# Side-chain replacements in a minibinder against an AsnC family transcriptional regulator

Target, an AsnC family transcriptional regulator from an Oceanospirillaceae bacterium: MAYFVDAKDQAIISLLQKDGRMFVQDMAKVLNLTRATVTKRMAKLEAEGVITGYTAVVRNDFFDKKIRGWVMIVAVPNMEEEAIAQMKLITEISKIYTTNGKWDLTAEIRASDLEGFDRALSKIRQVAGIETTETNLLLSSRIGA

Starting binder, 89 residues: SRRRRRRRIRRLRRRIEEVLKELANAGNVRVTITTDPDDYYSVQVTETDGDGKTHTYSFTWPKDADEETLRLAAAFLEILLRRAERRAQ

A model of the two together, with the target as the first chain:
């Protein structure tokens, strides 16, 4: 039985995406709903797996991996899914996208140091079905520093 | 001090130039350097592995790049150089 997310559910989710620790009383006040309604809807969203969890967001300069880059990849036709499956095993890869045009895949790499970044690239280069790569190392932030 | 920082930046720039020159002399490595007259220094290093596959590393930074940027660029180019030297042996 599928669970449908309605406008009230969406509003609750939006508030929680901004502040996952928001009190039910405060959500109820903002949304002009009863606390009982908010509590019941939250419990259902969690039980149905619409809300899959909550996490702490940590400032980048604490436990974050400091070295970041993008890798654009040309893959052998018909081997993209196999390559993606192998790339998912590389812990330094934080995101993988399929693309259109010259490149077939793009990946975001985050590593704790340059040696780790290079090891991740070496692992990518060894993946069956990858032909060429182009890597851009992010050297410094011009915003947010 | 401001004077010591300027000296470190000059050393880093010289080191980057040295490493790029050494990379350009290594086998299976191509280096392309483009200087934007207005604002940017751009470098591409392309390695060709034993299977003939190519892997390009692109670096672009402003001409007034800070010390941290130059340190990262130099450090990564050193990694590429060490790899190129291993393959030459």
């Amino acid at each position: 039985m599928a669970y449908f997310v309605d406008a009230k559910d969406q509003a609750i989710i939006s508030l929680l995406q901004k502040d996952g620790r928001m009190f039910v009383q405060d959500m109820a006040k903002v949304l002009n709903l009863t606390r009982a309604t908010v509590t019941k809807r939250m419990a259902k969203l969690e039980a149905e797996g619409v809300i899959t969890g909550y996490t702490a967001v940590v400032r980048n300069d604490f436990f974050d991996k400091k070295i970041r880059g993008w890798v654009m990849i040309v893959a052998v036709p018909n081997m993209e899914e196999e390559a993606i499956a192998q790339m998912k095993l590389i812990t330094e890869i934080s995101k993988i996208y399929t693309t259109n045009g010259k490149w077939d895949l793009t990946a975001e790499i985050r590593a704790s140091d340059l040696e780790g970044f290079d090891r991740a690239l070496s692992k990518i280069r060894q993946v069956a079905g990858i032909e060429t790569t182009e890597t851009n190392l992010l050297l410094s932030s011009r915003i947010g520093a | 001090s401001r004077r010591r920082r300027r000296r470190r930046i000059r050393r880093l720039r010289r080191r980057i130039e040295e490493v790029l020159k050494e990379l350009a002399n290594a086998g299976n490595v191509r280096v392309t350097i483009t200087t934007d007259p207005d604002d940017y220094y751009s470098v591409q290093v392309t390695e060709t592995d034993g299977d003939g596959k190519t892997h390009t590393y692109s670096f672009t930074w402003p001409k007034d790049a800070d010390e941290e940027t130059l340190r990262l660029a130099a450090a990564f180019l050193e990694i590429l150089l060490r790899r190129a030297e291993r393959r030459a042996q």

The site combines a target strand (E131 to L137), a helical face (L114, F117, D118, L121 and R125) and nearby loop residues, including L139. Binder strand 3 pairs with the target strand through the backbones of T54, T56 and S58, while binder helix 2 covers the helical face and L139.

All structures and binding outcomes here are computed, and none is measured. Replacements always refer to the binder, and each trial is compared with the reference, the best design up to that point.

## 1. P62I+L72A+I79L+R83K

Binder P62 has no steady contact, L72 rests on target L114 and L139, I79 meets L114, E115 and D118, and R83 forms a salt bridge with D118. Carrying these replacements, the binder is predicted to be weaker than the reference.

K83 keeps the salt bridge and L79 still reaches L114, but A72 only grazes L137 and L139, and binder W61 leaves L139. Thinner nonpolar packing probably outweighs a new salt bridge from binder R82 to target E115.

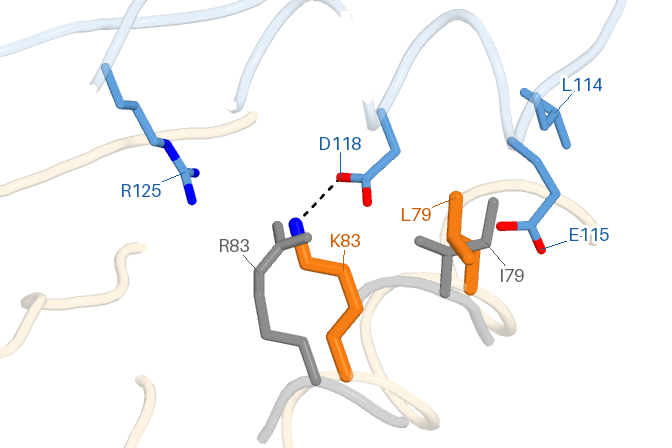
I79L+R83K beside target L114, E115, D118 and R125, with old side chains gray, new ones orange and target residues blue. Throughout, dashed lines are the polar contacts of just the one model drawn; the discussion ignores those that don't recur across predictions.

## 2. H55Q+F59W+L72A+A73L

Binder H55 lies against target R125 and hydrogen-bonds to T133. F59 brushes L137, A73 brushes L139, and L72 contacts L114 and L139. In this variant, the modelled bond with the target is far weaker than in the reference.

No reliable pose emerges. Removing the histidine ring while redistributing bulk around target L137 and L139 may spoil the fit.

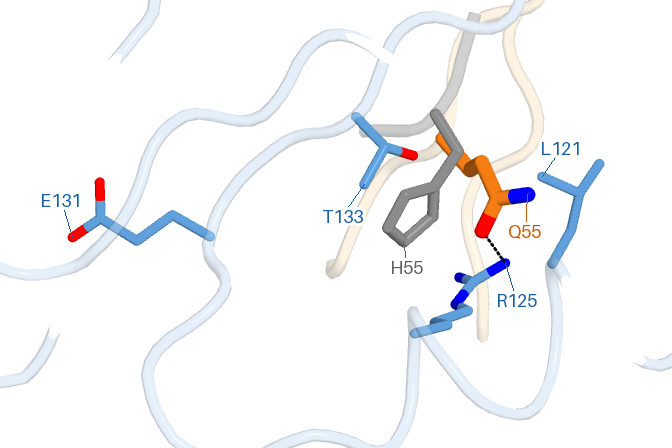
H55Q with target L121, R125, E131 and T133.

## 3. K53N+T54L+H55Q+S58T

All of these lie on binder strand 3. K53 hydrogen-bonds to the backbone of target I130, T54 pairs with T133, H55 meets R125 and T133, and S58 bonds to E134 and T135. The prediction flags this set as much looser than the reference.

The binder cannot be placed with confidence. The pairing strand may be disturbed, but no single replacement can be blamed.

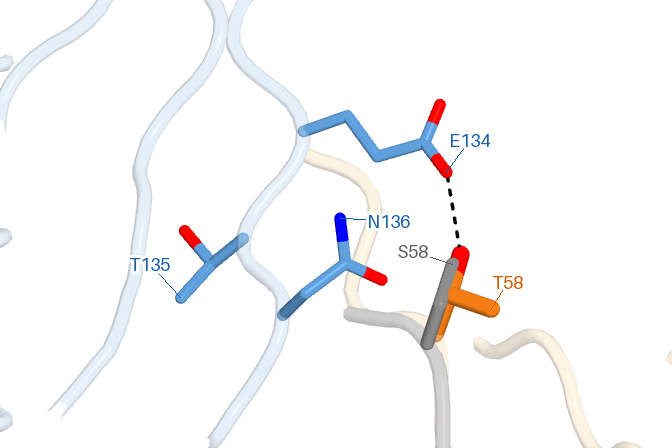
S58T near target E134, T135 and N136.

## 4. H55Q+Y57H+F76Y+R82Q

Binder H55 and Y57 both touch target R125, and Y57 also rests on L121 and T135. F76 sits against L114, F117 and L137, while R82 skims E115. With the reference as the baseline, these replacements lower predicted affinity.

Y76 keeps its packing and adds a hydrogen bond to target D118, but Q55 and H57 make only faint contacts and Q82 has no steady one. Losing the rings' hold on target R125 is a plausible cost.

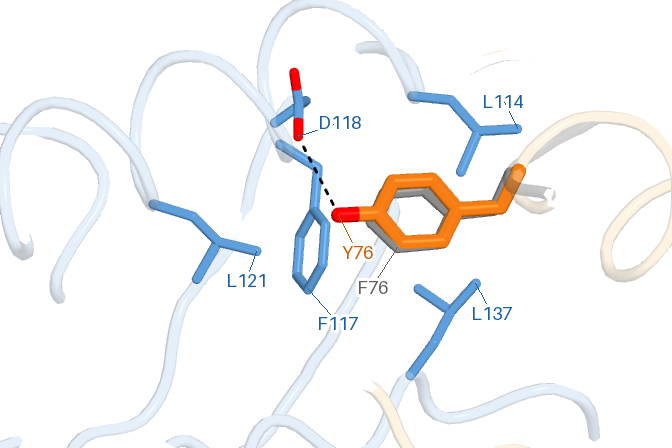
F76Y among target L114, F117, D118, L121 and L137.

## 5. T56K+I79D

Binder T56 pairs with the backbones of target T133 and T135 and touches E134, while I79 contacts L114, E115 and D118. Predicted binding under T56K+I79D is severely impaired.

The model finds no dependable arrangement. Aspartate would bring negative charge toward target E115 and D118, and lysine gives up threonine's preference for strands, so either could contribute.

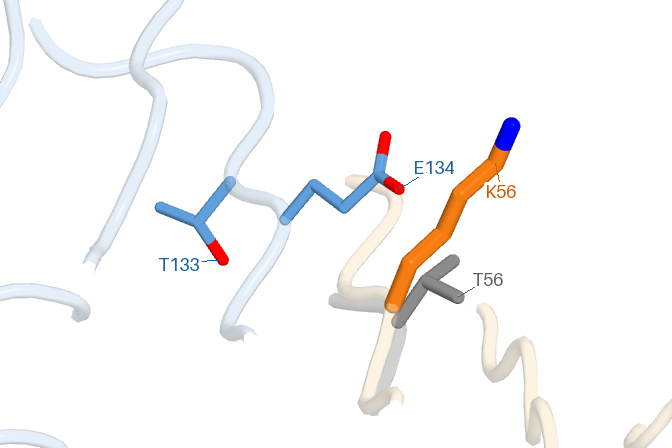
T56K next to target T133 and E134.

## 6. L72F+R83Q

Binder L72 lies on target L114 and L139, and R83 pairs with D118 while sitting near the like-charged R125. After L72F+R83Q, the expected affinity is lower.

F72 additionally reaches target I67 and L137, and binder E68 gains a salt bridge with K65, but binder W61 and T69 lose L139. Q83 offers D118 only a neutral hydrogen bond. Crowding by the ring and loss of the D118 charge pair are both possible causes.

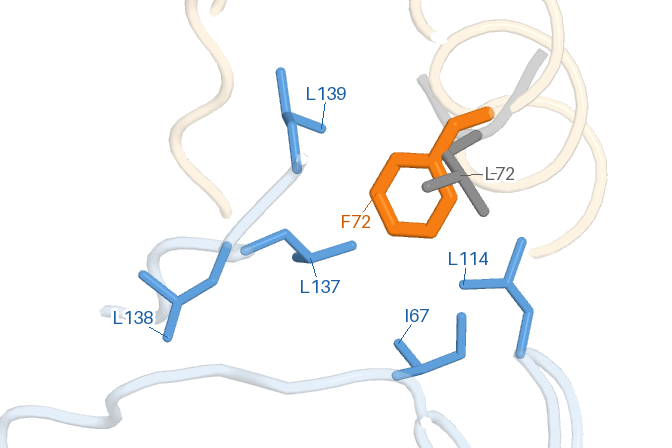
L72F amid target I67, L114, L137, L138 and L139.

## 7. A73V+R83K

Binder A73 lightly touches target L139, and R83 supplies the salt bridge to D118. Carrying A73V+R83K, the binder is predicted to be about as strong as the reference, which stays in place.

K83 preserves the bridge, suggesting that either positive side chain can serve. V73 settles against target L139 as binder W61 leaves it, perhaps an even exchange, and binder E68 pairs with target K65.

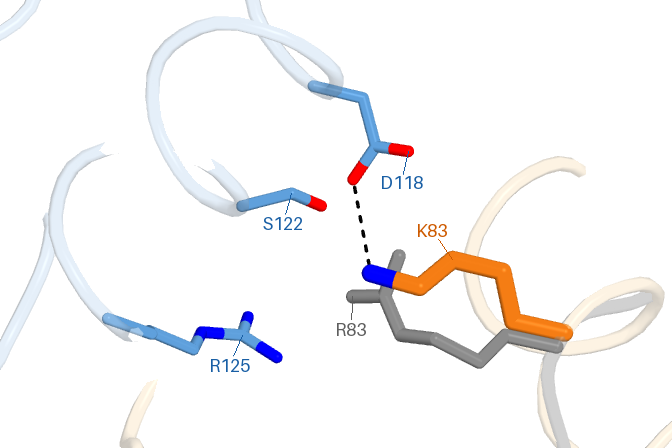
R83K with target D118, S122 and R125.

## 8. H55G+R83A

Binder H55 engages target R125 and T133, and R83 engages D118. In the H55G+R83A variant, the computed bond with the target is far weaker than in the reference.

No trustworthy pose results. The replacements strip away the groups making those contacts, and glycine probably also makes the strand more flexible.

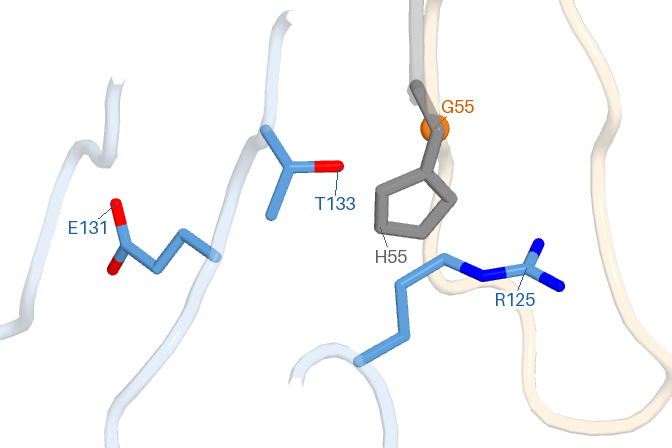
H55G near target R125, E131 and T133.

## 9. P62D+A73G+F76H+I79L

Binder P62 has no lasting partner, A73 grazes target L139, F76 covers L114, F117 and L137, and I79 meets L114, E115 and D118. This combination is flagged as probably looser than the reference.

H76 and L79 keep the same neighbours, D62 and G73 make no steady contact, and binder W61 loses target L139. Binder S58 and R82 gain bonds to N136 and E115, respectively. A polar ring in a nonpolar patch, or glycine in the helix, could explain the decline.

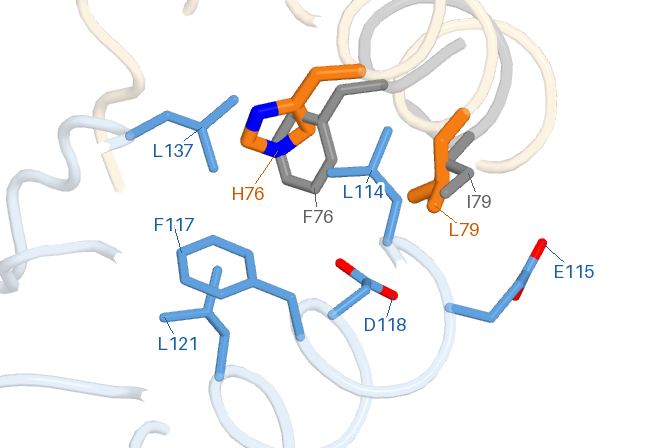
F76H+I79L against target L114, E115, F117, D118, L121 and L137.

## 10. T54N+S58G+I79N+R83Y

Binder T54 and S58 pair with the target strand, I79 leans on target L114, E115 and D118, and R83 bridges to D118. Relative to the reference, these replacements sharply lower predicted affinity.

The complex has no well-defined pose. Asparagine and glycine favor strands less than the residues they replace, and helix 2 loses both a nonpolar group and a charge, so both halves of the interface may suffer.

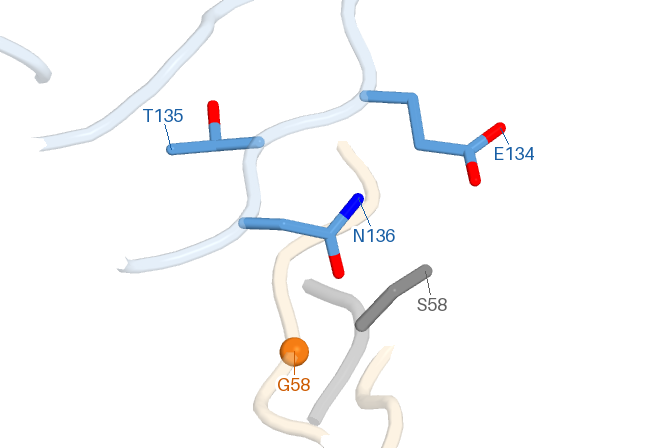
S58G beside target E134, T135 and N136.

## 11. S58A+F59M+L72F+R83L

Binder S58 bonds to target E134 and T135, F59 skims L137, L72 contacts L114 and L139, and R83 pairs with D118. Modelled binding under these replacements is greatly impaired.

A58 pairs with the backbones of target T135 and L137, and M59 lies on L137 and L139. However, the E134 hydrogen bond and D118 salt bridge vanish, and F72 rests only on I67. Binder W61 and T69 lose L139, and A75 takes over from F76 on L114. Helix 2 appears to sit differently, probably at a cost.

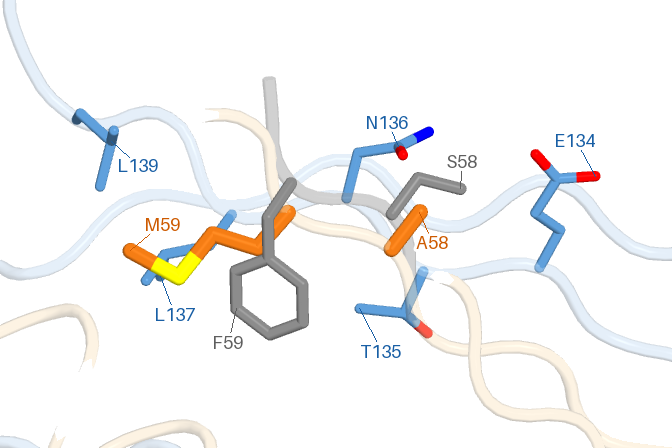
S58A+F59M along target E134, T135, N136, L137 and L139.

## 12. S58W+T69Y

Binder S58 hydrogen-bonds to target E134 and the T135 backbone, and T69 touches L139. After S58W+T69Y, the predicted affinity is lower.

Both larger residues keep these contacts, and W58 also lies against E134, while binder W61 loses L139. The contacts do not clearly explain the result.

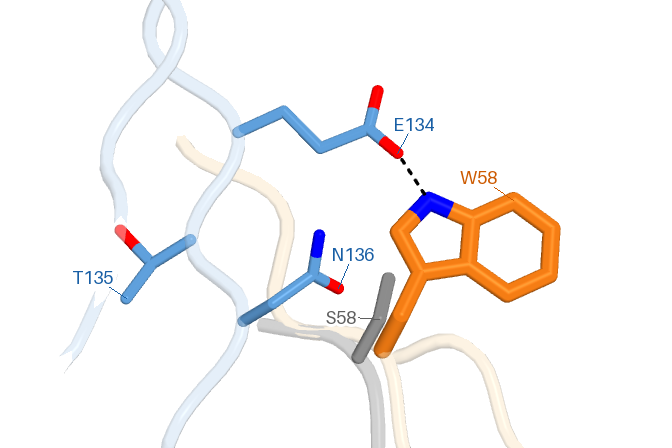
S58W with target E134, T135 and N136.

## 13. S58N+F59M+T60D+L72I

Binder S58 bonds to target E134 and T135, F59 and T60 brush L137 and L139 respectively, and L72 rests on L114 and L139. Carrying these replacements, the binder is predicted to be stronger and becomes the reference.

N58 keeps the old bonds and adds hydrogen bonding to target N136 and backbone pairing with L137. M59 fits against L137 and L139, I72 adds I67, and D60 stays peripheral. Longer strand pairing and fuller packing probably help together. M59 and the L137 pairing also appear in trial 11, so they do not guarantee a gain.

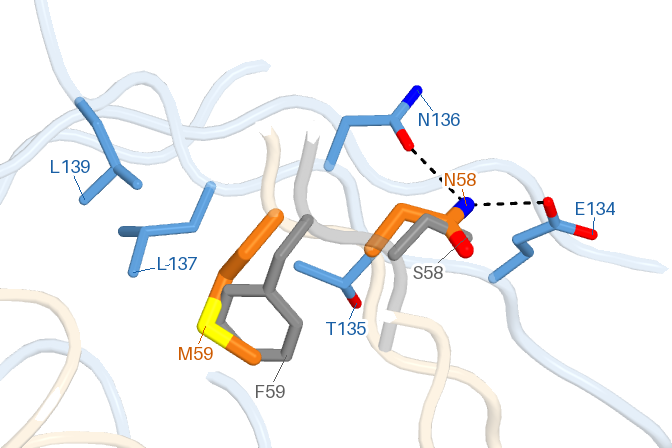
S58N+F59M along target E134, T135, N136, L137 and L139.

## 14. Y40D+K53F+H55Q+R83Q

In the new reference, binder Y40 lies against target R142 and hydrogen-bonds to it. K53 contacts I130 and E131, H55 contacts R125 and T133, and R83 pairs with D118. In this variant, the bond with the target is predicted to be much weaker.

D40 forms a salt bridge with R142, and Q55 retains the histidine's partners. F53 loses the hydrogen bond to I130, and Q83 only grazes D118. These polar losses may dominate.

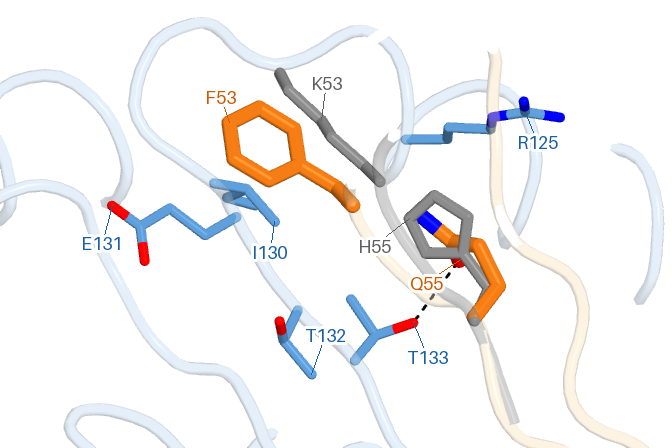
H55Q+K53F near target R125, I130, E131, T132 and T133.

## 15. E47Y+T54Q

Binder E47 makes glancing contact with target R125, and T54 pairs with the T133 backbone. The prediction marks E47Y+T54Q as probably looser than the reference.

Q54 keeps the pairing, and Y47 has no steady partner. So small a change in contacts leaves the decline largely unexplained.

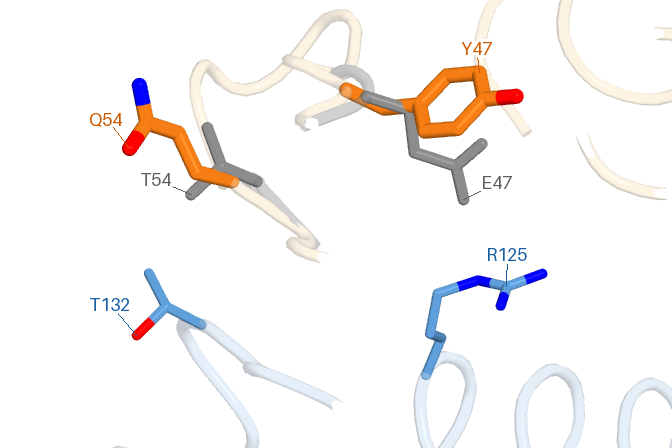
T54Q+E47Y with target R125 and T132.

## 16. Y40R+T69I

Binder Y40 hydrogen-bonds to target R142 and rests against it, while T69 sits on L139. With the reference as the baseline, Y40R+T69I keeps predicted affinity about level and is not carried forward.

R40 puts a like charge near R142, and I69 extends its contact to S140. The effects may cancel, or both may be minor.

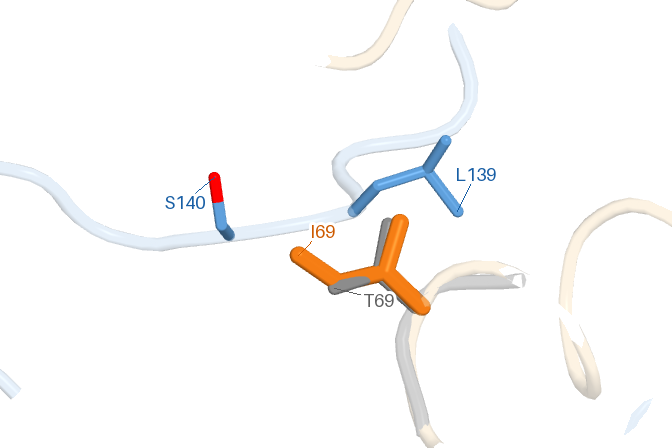
T69I beside target L139 and S140.

## 17. H55Q+I79N

Binder H55 meets target R125 and T133, and I79 lies against L114 and D118. Computed binding under H55Q+I79N is severely impaired.

Q55 keeps the same partners. N79 hydrogen-bonds to D118 but gives up L114, which binder I72 also loses. Uncovering this target leucine is a likely cost, although a contribution from H55Q cannot be excluded.

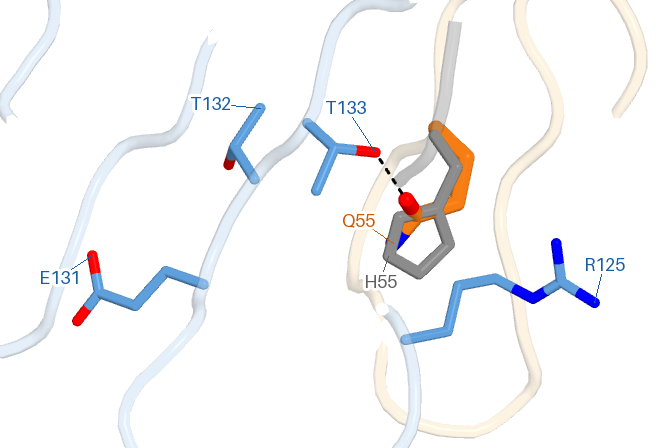
H55Q next to target R125, E131, T132 and T133.

## 18. E47D+F76M

Binder E47 skims target R125, and F76 now contacts L114, F117, L121 and L137. After E47D+F76M, the expected affinity is lower.

Binder D47 gains a salt bridge with target R125, and H55 a hydrogen bond to it, but M76 misses L121 and binder Y57 loses T135. Methionine probably fills this nonpolar patch less well than a phenyl ring.

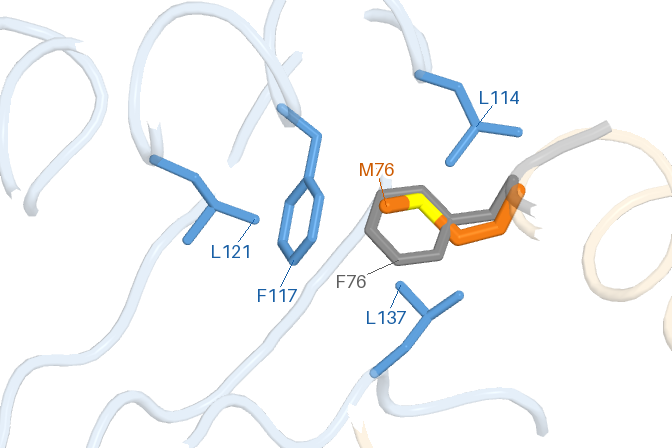
F76M among target L114, F117, L121 and L137.

## 19. T54L+E68R

Binder T54 pairs with the backbone of target T133, and E68 forms a salt bridge with target K65. Carrying T54L+E68R, the binder is predicted to be stronger and becomes the reference.

L54 keeps the backbone pairing, and R68 lies against K65 without a salt bridge. Binder I72 loses target L114, while binder R87 is no longer near target R125. Reduced repulsion there might help, but the contacts give no clear explanation, and neither replacement is tested alone.

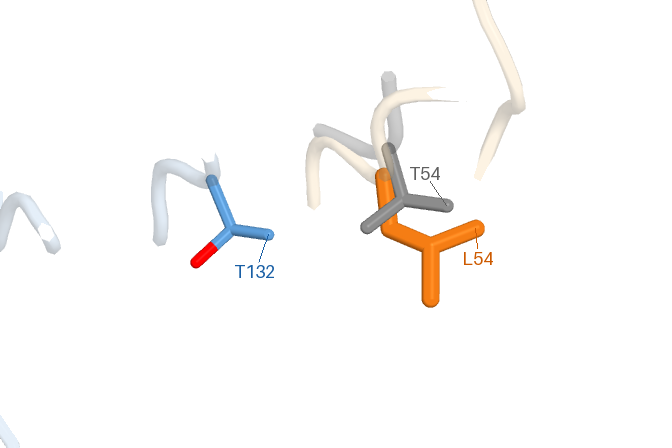
T54L next to target T132.

## Final design and what the predictions favor

The best design carries T54L+S58N+F59M+T60D+E68R+L72I, from trials 13 and 19. It is predicted to bind more strongly than the starting binder, with a confidently modelled interface.

Final binder: SRRRRRRRIRRLRRRIEEVLKELANAGNVRVTITTDPDDYYSVQVTETDGDGKLHTYNMDWPKDADERTLRIAAAFLEILLRRAERRAQ

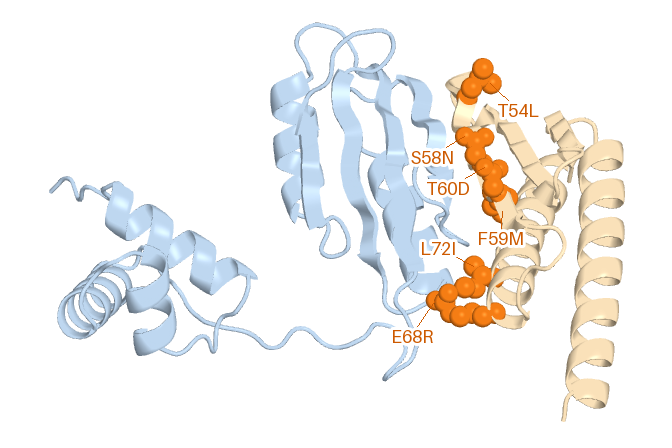
The final complex, with the target pale blue, the binder pale orange and side chains that differ from the start as orange spheres.

Since every trial combines replacements, preferences at single positions are inferences. The predictions favor backbone pairing from binder positions 54, 56 and 58 to target T133, T135 and L137. Leucine is accommodated at 54, and asparagine at 58 adds hydrogen bonding to target E134 and N136. Binder K53 holds the backbone of target I130, while H55 and Y57 engage R125. Every variant replacing H55 fares worse.

Against the target's nonpolar surface, the predictions favor methionine at 59 over L137 and L139, a medium aliphatic residue at 72, phenylalanine at 76 and isoleucine at 79 over L114. Position 83 is best kept positive for target D118, with lysine apparently an acceptable substitute for arginine.

The changes to avoid, each seen only in designs predicted to be weaker, are glycine in the pairing strand, alanine or phenylalanine at 72, polar or acidic residues at 79, and neutral residues at 83. New salt bridges at the margins do not appear to compensate for losses at these central positions.